# Substitutions in an antibody Fv against a Flavobacterium histidine kinase

The target is a histidine kinase from Flavobacterium, possibly a single domain of it.

Target sequence: MTNLTIFYTDDDEDDLSFFEDAVESLPEKIQLKTYNGGDKLLVAIYNPPPTPHVVFLDLNMPGKNGFDVLTELRNSEKKDIPVIIFSTSNEPGIIEKCRLLGANLFITKPVLMKDIVKSIEHALRINWKEFVPDTKNFVYKS

Starting Fv, numbered sequentially along each chain: VH: QVQLQESGAEVMKPGASVKISCKATGYSILLHSMEWMKQRPGGGLEYIGEIDPFDGSTYYNEKFKGKATFTADTSSNTAYMQLSSLTSEDSAVYYCARGGFSFPYWGQGTTLTVSS VL: DIELTQSPATLSVTPGDSVSLSCRASQSIDGFLHWYQQKSHEPPRLLIKYAKTRESGIPSRFSGSGSGTDFTLSINSVETEDFGMYFCGQNSGWQFTFGGGTKLEIK

Computed backbone of the complex, before any changes:
């Protein structure tokens, strides 16, 4: 019951480390896999095990970015994997593009550890089978 | 449902310019970049570059800087590539493809013949 | 630039034969290699993505293997519609590169 798997992709090693610390502070037993590029994330997704319960995806990565990753996933047999955009961007046009491309949730990266923890806890409580993103529920602020 | 329709074949003289179009149906070009490739007769594929119609940003392979210019018209859902100062080396089939990692959607190709 | 070297340049086979096509990268590209089929006067068709993952609608007789620098496309029991050109392509970073192709032709 506690074997949840999170994949997190970000090219920023400090952000990866911060997220790892947040996951370690949670009472749940979570298998966290981190990837420093979208291409590495996609290889992992196409070569299970493990299969992620949810993916946290940064938009701003060198080469192929988070939009490209999201597009690839939604055009594949892995199209139902929940994807949370986890980004410093908060421009309305960027948020809407993520929603239209089929992301499940958008989270503006918090600066404080407690808020990252809250964001992960929020994601873990969502029943992704029942969750339908719309303009009202797509963005989470901790 | 996703289709990319390119403009028709062109026969051009050296030194001319040509503009190839790629009209998307089944999606908005605001959502995905457009990639461009060149294939010479009997040869392999070469990557020319891309345009992101969302913000107009472009990337050009160094080999094609100054040769190719990308534009997009979001109201007609169409991307364009202009090739300038044509030479016989530009004779090829040119493809557009919807952006991503693995390119499942390609245009039908535009054959360009540059002859004196 | 990452170079992809395909071999052999041509394979002449009879329908029902099984074949392997090789693609070698000049440096490691992990698993970021894709295989395309191209028939005369048609655009490339994506067969295998990320070295091993078959694209939707591709027959199971096509399979991919390899990682790092050495990659293989296998066609088990070639059918008449399989004749044509096969390209590998990679997208490590911004720069897409493609192999020179292998022609699969009827003997």
């Amino acid at each position: 019951m506690t074997n949840l798997t999170i994949f997190y992709t970000d090219d920023d090693e400090d952000d990866l480390s911060f997220f790892e610390d947040a996951v370690e502070s949670l009472p749940e037993k979570i298998q966290l896999k981190t990837y420093n590029g979208g291409d590495k994330l996609l290889v992992a997704i196409y070569n299970p095990p493990p299969t992620p319960h949810v993916v946290f995806l940064d938009l701003n990565m060198p080469g192929k970015n988070g939009f490209d990753v999201l597009t690839e996933l939604r055009n594949s047999e892995k199209k139902d994997i929940p994807v949370i955009i986890f980004s410093t961007s908060n421009e309305p046009g960027i948020i809407e593009k993520c929603r239209l491309l089929g992301a499940n949730l958008f989270i503006t990266k918090p600066v404080l550890m407690k808020d990252i923890v809250k964001s992960i806890e929020h994601a873990l409580r969502i029943n992704w089978k029942e969750f339908v993103p719309d303009t009202k529920n797509f963005v989470y602020k901790s | 449902q996703v289709q990319l329709q390119e403009s028709g074949a062109e026969v051009m003289k050296p030194g001319a310019s040509v503009k190839i179009s790629c009209k998307a149906t089944g999606y908005s070009i605001l959502l995905h970049s457009m990639e461009w490739m060149k294939q010479r007769p009997g040869g392999g594929l070469e990557y020319i570059g891309e345009i992101d119609p969302f913000d107009g940003s472009t990337y050009y392979n160094e080999k094609f800087k100054g040769k190719a210019t990308f534009t997009a018209d979001t109201s007609s859902n169409t991307a364009y590539m202009q090739l300038s100062s044509l030479t016989s080396e530009d004779s090829a089939v040119y493809y557009c493809a919807r952006g991503g990692f693995s390119f499942p959607y390609w245009g039908q190709g535009t054959t360009l013949t540059v002859s004196s | 630039d990452i170079e992809l070297t395909q071999s052999p340049a041509t394979l002449s086979v009879t329908p029902g034969d099984s074949v392997s096509l090789s693609c070698r990268a000049s440096q490691s590209i992990d698993g970021f290699l894709h295989w395309y089929q191209q028939k005369s006067h048609e655009p490339p068709r994506l067969l295998i993505k990320y070295a091993k993952t078959r694209e939707s609608g591709i027959p199971s007789r096509f399979s991919g293997s390899g990682s790092g620098t050495d990659f293989t496309l296998s066609i088990n029991s070639v059918e008449t519609e399989d004749f044509g050109m096969y390209f590998c392509g990679q997208n490590s970073g911004w720069q897409f590169t493609f192999g020179g192709g292998t022609k699969l032709e009827i003997k």

All structures and binding outcomes here come from computer predictions, and none was measured.

## VL N91->A

VL N91, in CDR-L3, had no steady contact with the target. Alanine there made a better predicted binder, which became the working design.

The alanine made no steady contact either. Elsewhere, target E72 traded a salt bridge with VL K49 for a hydrogen bond with VL Y50, and VH E50 came close to the like-charged target D68. Any benefit was probably indirect.

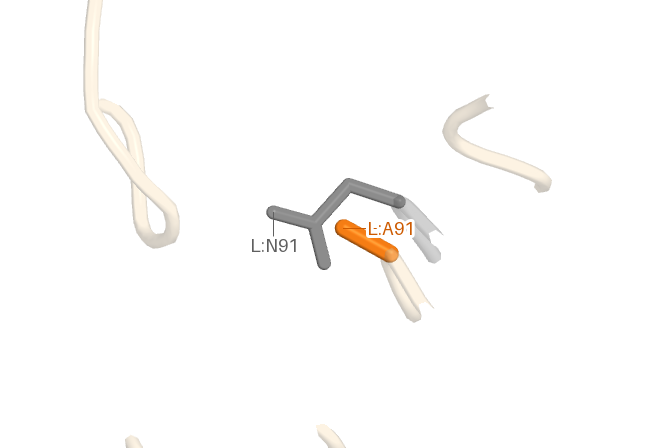
VL N91->A, with no target residue near enough to draw; close-ups show old side chains in gray, new ones in orange and target residues in blue. The close-ups each come from a single predicted structure, whose polar contacts are dashed; the text follows the consensus of the predictions, so the two can differ.

## VH D52->N / VH F101->Y

VH D52, in CDR-H2, formed a salt bridge with target K97. VH F101, in CDR-H3, lay against target G38, D39, L42, K64, D68, V69 and E72. Changing both left the Fv far less likely to bind, by the model.

Asparagine only grazed K97, while tyrosine lost G38 and a backbone hydrogen bond to E72. The missing charge or a hydroxyl in a snug site could each be responsible.

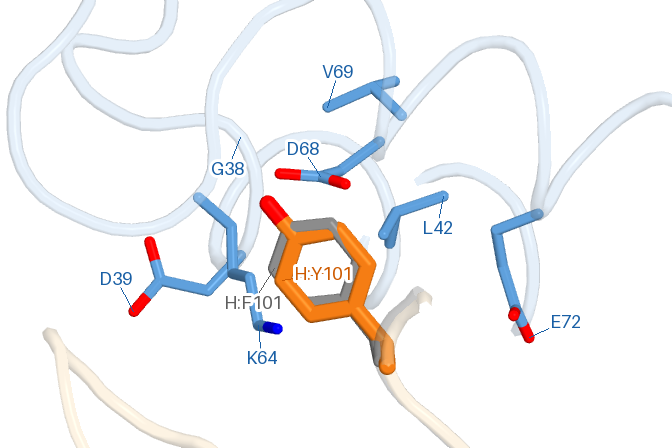
VH F101->Y beside target G38, D39, L42, K64, D68, V69 and E72.

## VL G93->A

VL G93, in CDR-L3, just brushed target D39. Adding a methyl group was expected to hurt, and glycine stayed.

Alanine brushed target K64 instead, and VL K49 regained its salt bridge. These contacts do not explain the loss; perhaps the loop needs glycine's flexibility.

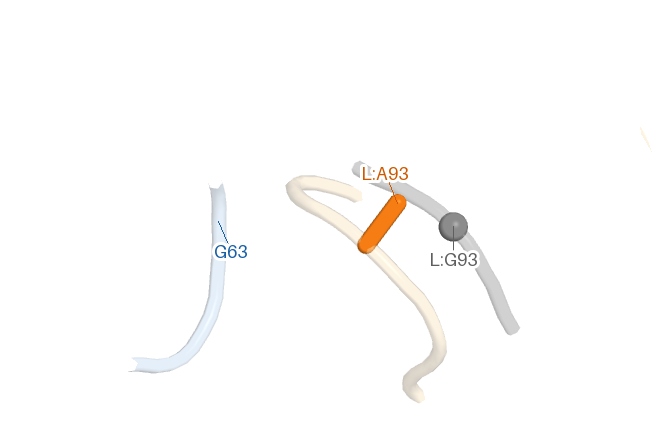
VL G93->A near target G63.

## VH F54->Y / VL S56->D

VH F54, in CDR-H2, rested on target G93, I94 and K97, whereas VL S56, in CDR-L2, had no lasting contact. The pair gave a much poorer predicted binder and was dropped.

Tyrosine kept the packing and added a hydrogen bond to the G93 backbone, and aspartate stayed clear of the target. Nothing in these contacts accounts for the decline.

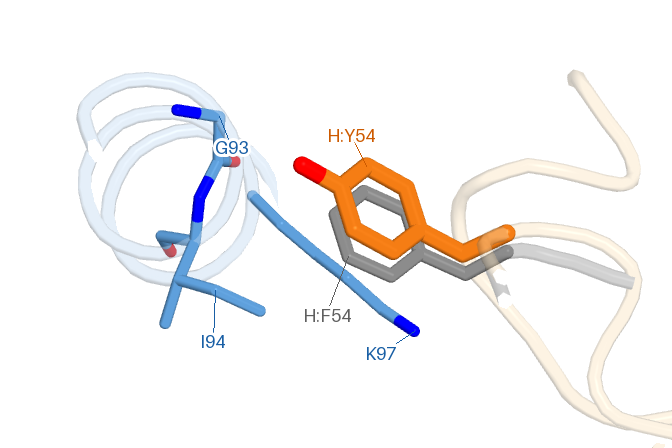
VH F54->Y against target G93, I94 and K97.

## VH D55->Y / VL S92->T

VH D55, in CDR-H2, made no consistent contact, and VL S92, in CDR-L3, skimmed target D39. The model rated this design more likely to bind, so both substitutions were carried forward.

Tyrosine reached target F67, while threonine still only skimmed D39. VH E50 no longer sat close to target D68, and VH D52 lost its salt bridge. The new aromatic packing is a plausible source of the gain, though neither substitution was tested alone.

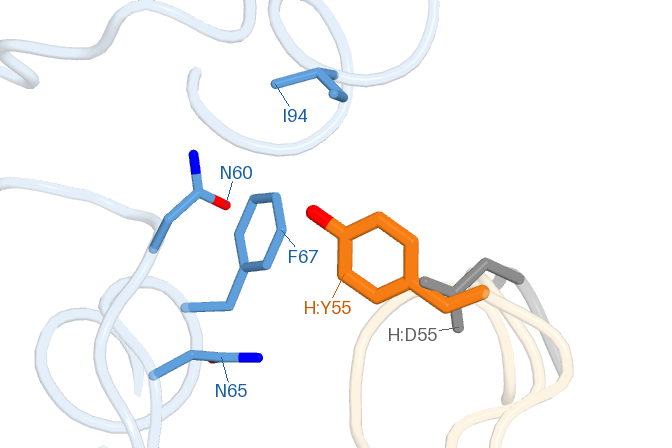
VH D55->Y among target N60, N65, F67 and I94.

## VL F32->A

VL F32, in CDR-L1, packed against target D39, L42 and V43. Removing its ring was expected to help, and alanine joined the working design.

Alanine hardly reached V43, but VL Y50 now packed there. Target E72 lost contacts with VH F101 and VL Y50 and regained its salt bridge with VL K49. The ring may have kept its neighbours from settling against this helix.

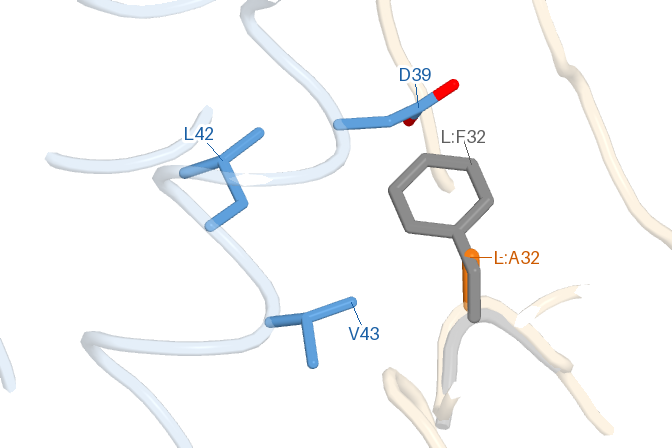
VL F32->A facing target D39, L42 and V43.

## VL D30->E

VL D30, in CDR-L1, lightly touched target K40. Predicted binding was about the same with glutamate, so aspartate remained.

The longer side chain grazed K40 and V43. With the charge preserved and contact so light, length probably mattered little.

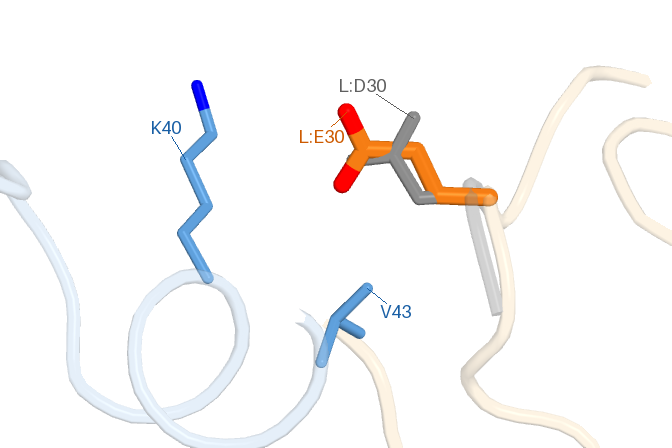
VL D30->E near target K40 and V43.

## VH D52->N / VL G31->N

By now VH D52 only brushed target N65 and K97, and VL G31, in CDR-L1, brushed target V43. With asparagine at both, the Fv was far less likely to bind, by the model, and the design was set aside.

The complex could not be placed with confidence, leaving no contacts to interpret. D52->N had now appeared in two steep declines, which casts suspicion on it without isolating it.

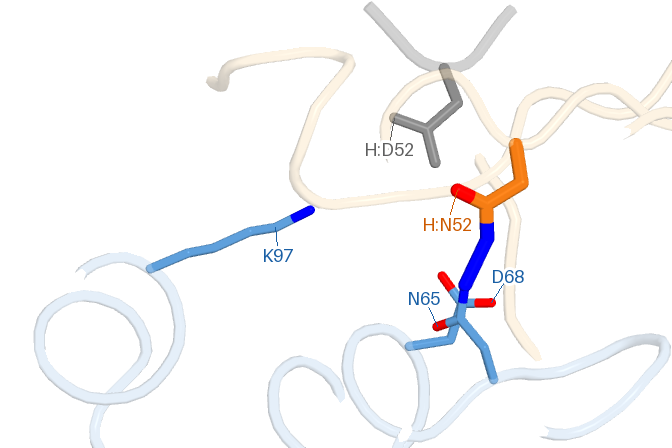
VH D52->N with target N65, D68 and K97.

## VH G100->W

VH G100, in CDR-H3, hydrogen-bonded through its backbone to target K64. Tryptophan was expected to hurt badly and was not kept.

The indole lay on target G63 and K64, but the backbone bond disappeared, as did the hydrogen bond from VH S102 to target E72. Its bulk likely displaced a loop that needs to sit close.

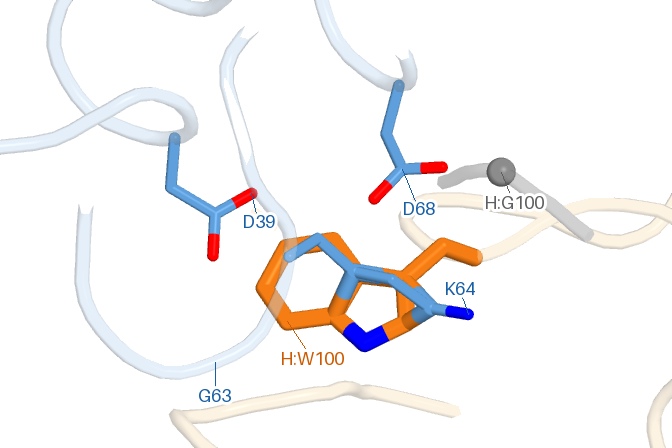
VH G100->W beside target D39, G63, K64 and D68.

## VH L31->M / VH F54->Y

VH L31, in CDR-H1, leaned on target L100, and VH F54 covered target G93, I94 and K97. A poorer predicted binder resulted, leaving the working design unchanged.

Methionine spread across K97, L100 and L101. Tyrosine hydrogen-bonded to the I94 backbone but stopped packing on G93 and K97. Both designs with this tyrosine declined, hinting that the helix prefers a plain ring, though each carried another substitution.

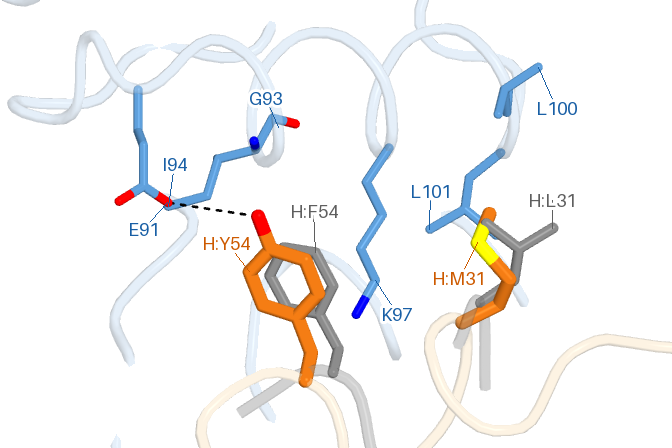
VH F54->Y / VH L31->M along target E91, G93, I94, K97, L100 and L101.

## VH L31->I / VL G31->W

VH L31 contacted target L100, while VL G31 scarcely met target V43. The model judged the substituted Fv much less likely to bind, and both original residues stayed.

Isoleucine reached K97, L100 and L101, and tryptophan packed on V43 and N47, hydrogen-bonding to the latter. VH D52 recovered its salt bridge, but VH F101 lost target G38 and VH E50 again approached target D68. Added bulk may have shifted the Fv into a less comfortable fit.

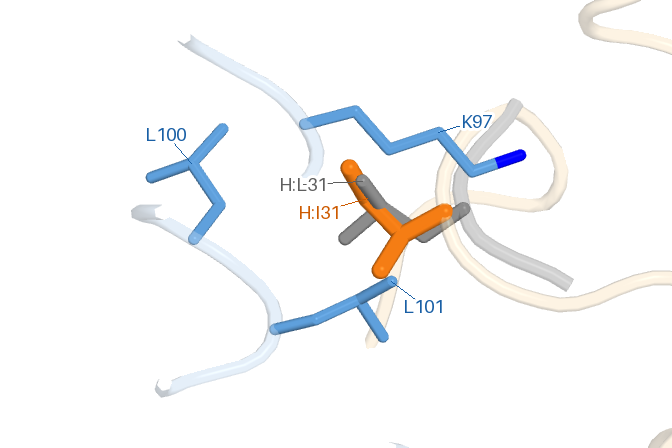
VH L31->I next to target K97, L100 and L101.

## VL A91->N

VL A91 made only glancing contact with target D39. Restoring asparagine left predicted binding essentially unchanged, and alanine was retained.

Asparagine just touched target K64. Alanine's earlier advantage apparently depended on surroundings that had since changed.

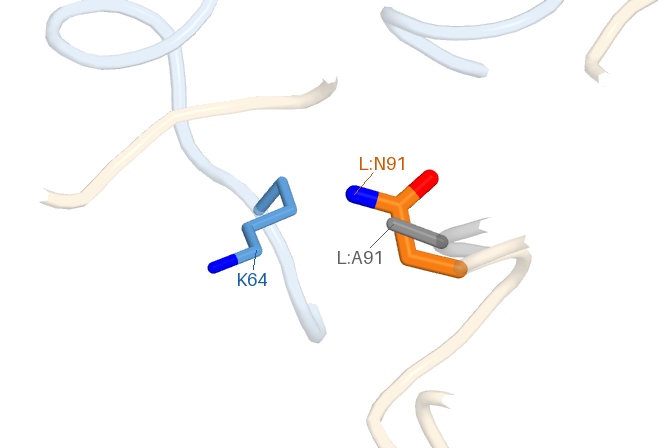
VL A91->N near target K64.

## VH D52->E

VH D52 sat at the edge of contact with target N65 and K97. Lengthening it produced a poorer predicted binder, so aspartate stayed.

Glutamate gained a hydrogen bond to N65 and a salt bridge to K97, so the contacts alone do not explain the outcome. Considering the asparagine designs too, this position may need both aspartate's charge and its short reach.

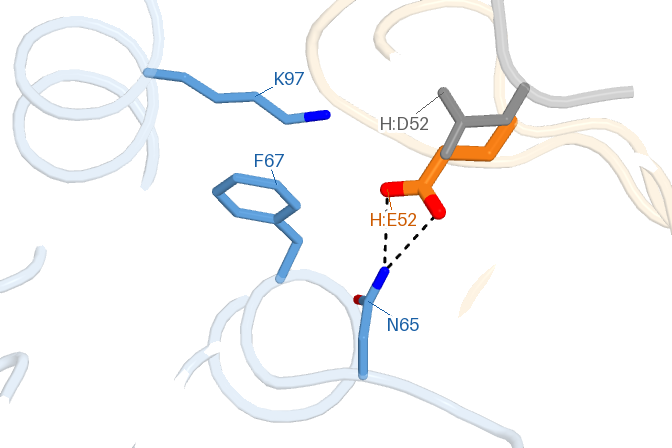
VH D52->E among target N65, F67 and K97.

## VL Y50->F / VL T53->V

In CDR-L2, VL Y50 packed against target L42, V43, Y46 and E72, and VL T53 against Y46. Together the substitutions were expected to help, and both were adopted.

Phenylalanine kept all but V43, and valine stayed on Y46. VL K49 shifted its packing from Y46 to E72, and VL K52 gained a hydrogen bond to target N47. Shedding hydroxyls may suit this largely hydrophobic patch, although the two effects cannot be separated.

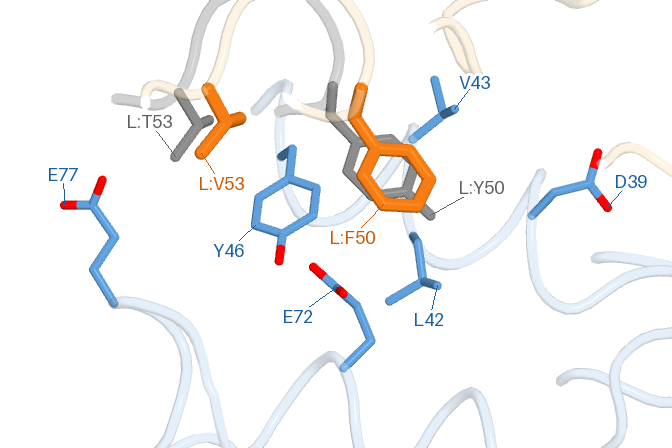
VL Y50->F / VL T53->V with target D39, L42, V43, Y46, E72 and E77.

## The resulting Fv

The best design combined VH D55->Y with VL F32->A / Y50->F / T53->V / N91->A / S92->T. It was a far better predicted binder than the start, with a confidently modelled interface.

Its sequence: VH: QVQLQESGAEVMKPGASVKISCKATGYSILLHSMEWMKQRPGGGLEYIGEIDPFYGSTYYNEKFKGKATFTADTSSNTAYMQLSSLTSEDSAVYYCARGGFSFPYWGQGTTLTVSS VL: DIELTQSPATLSVTPGDSVSLSCRASQSIDGALHWYQQKSHEPPRLLIKFAKVRESGIPSRFSGSGSGTDFTLSINSVETEDFGMYFCGQATGWQFTFGGGTKLEIK

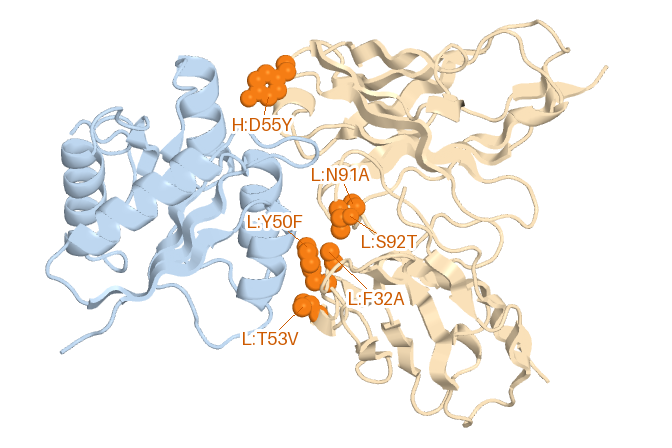
The final complex, with the target in pale blue, the binder in pale orange and side chains that differ from the start as orange spheres.

## What this target wants

The predictions favored hydrophobic side chains on the target's helices: VH F101 around L42 and V69, VL F50 and V53 on Y46, VH Y55 on F67, VH F54 on I94, and VH L31 on L100 and L101. Charged partners accompanied them, with VH E35 pairing with target K64, VL K49 with E72, and VL D30 with K40.

They also favored small residues at VH 100 and VL 32 and 93, and aspartate at VH 52. On weaker evidence from paired substitutions, they argued against enlarging VL G31, replacing VH L31, or adding hydroxyls to VH F54 and F101. Extra contacts alone were a poor guide, since several designs gained them and still lost predicted binding.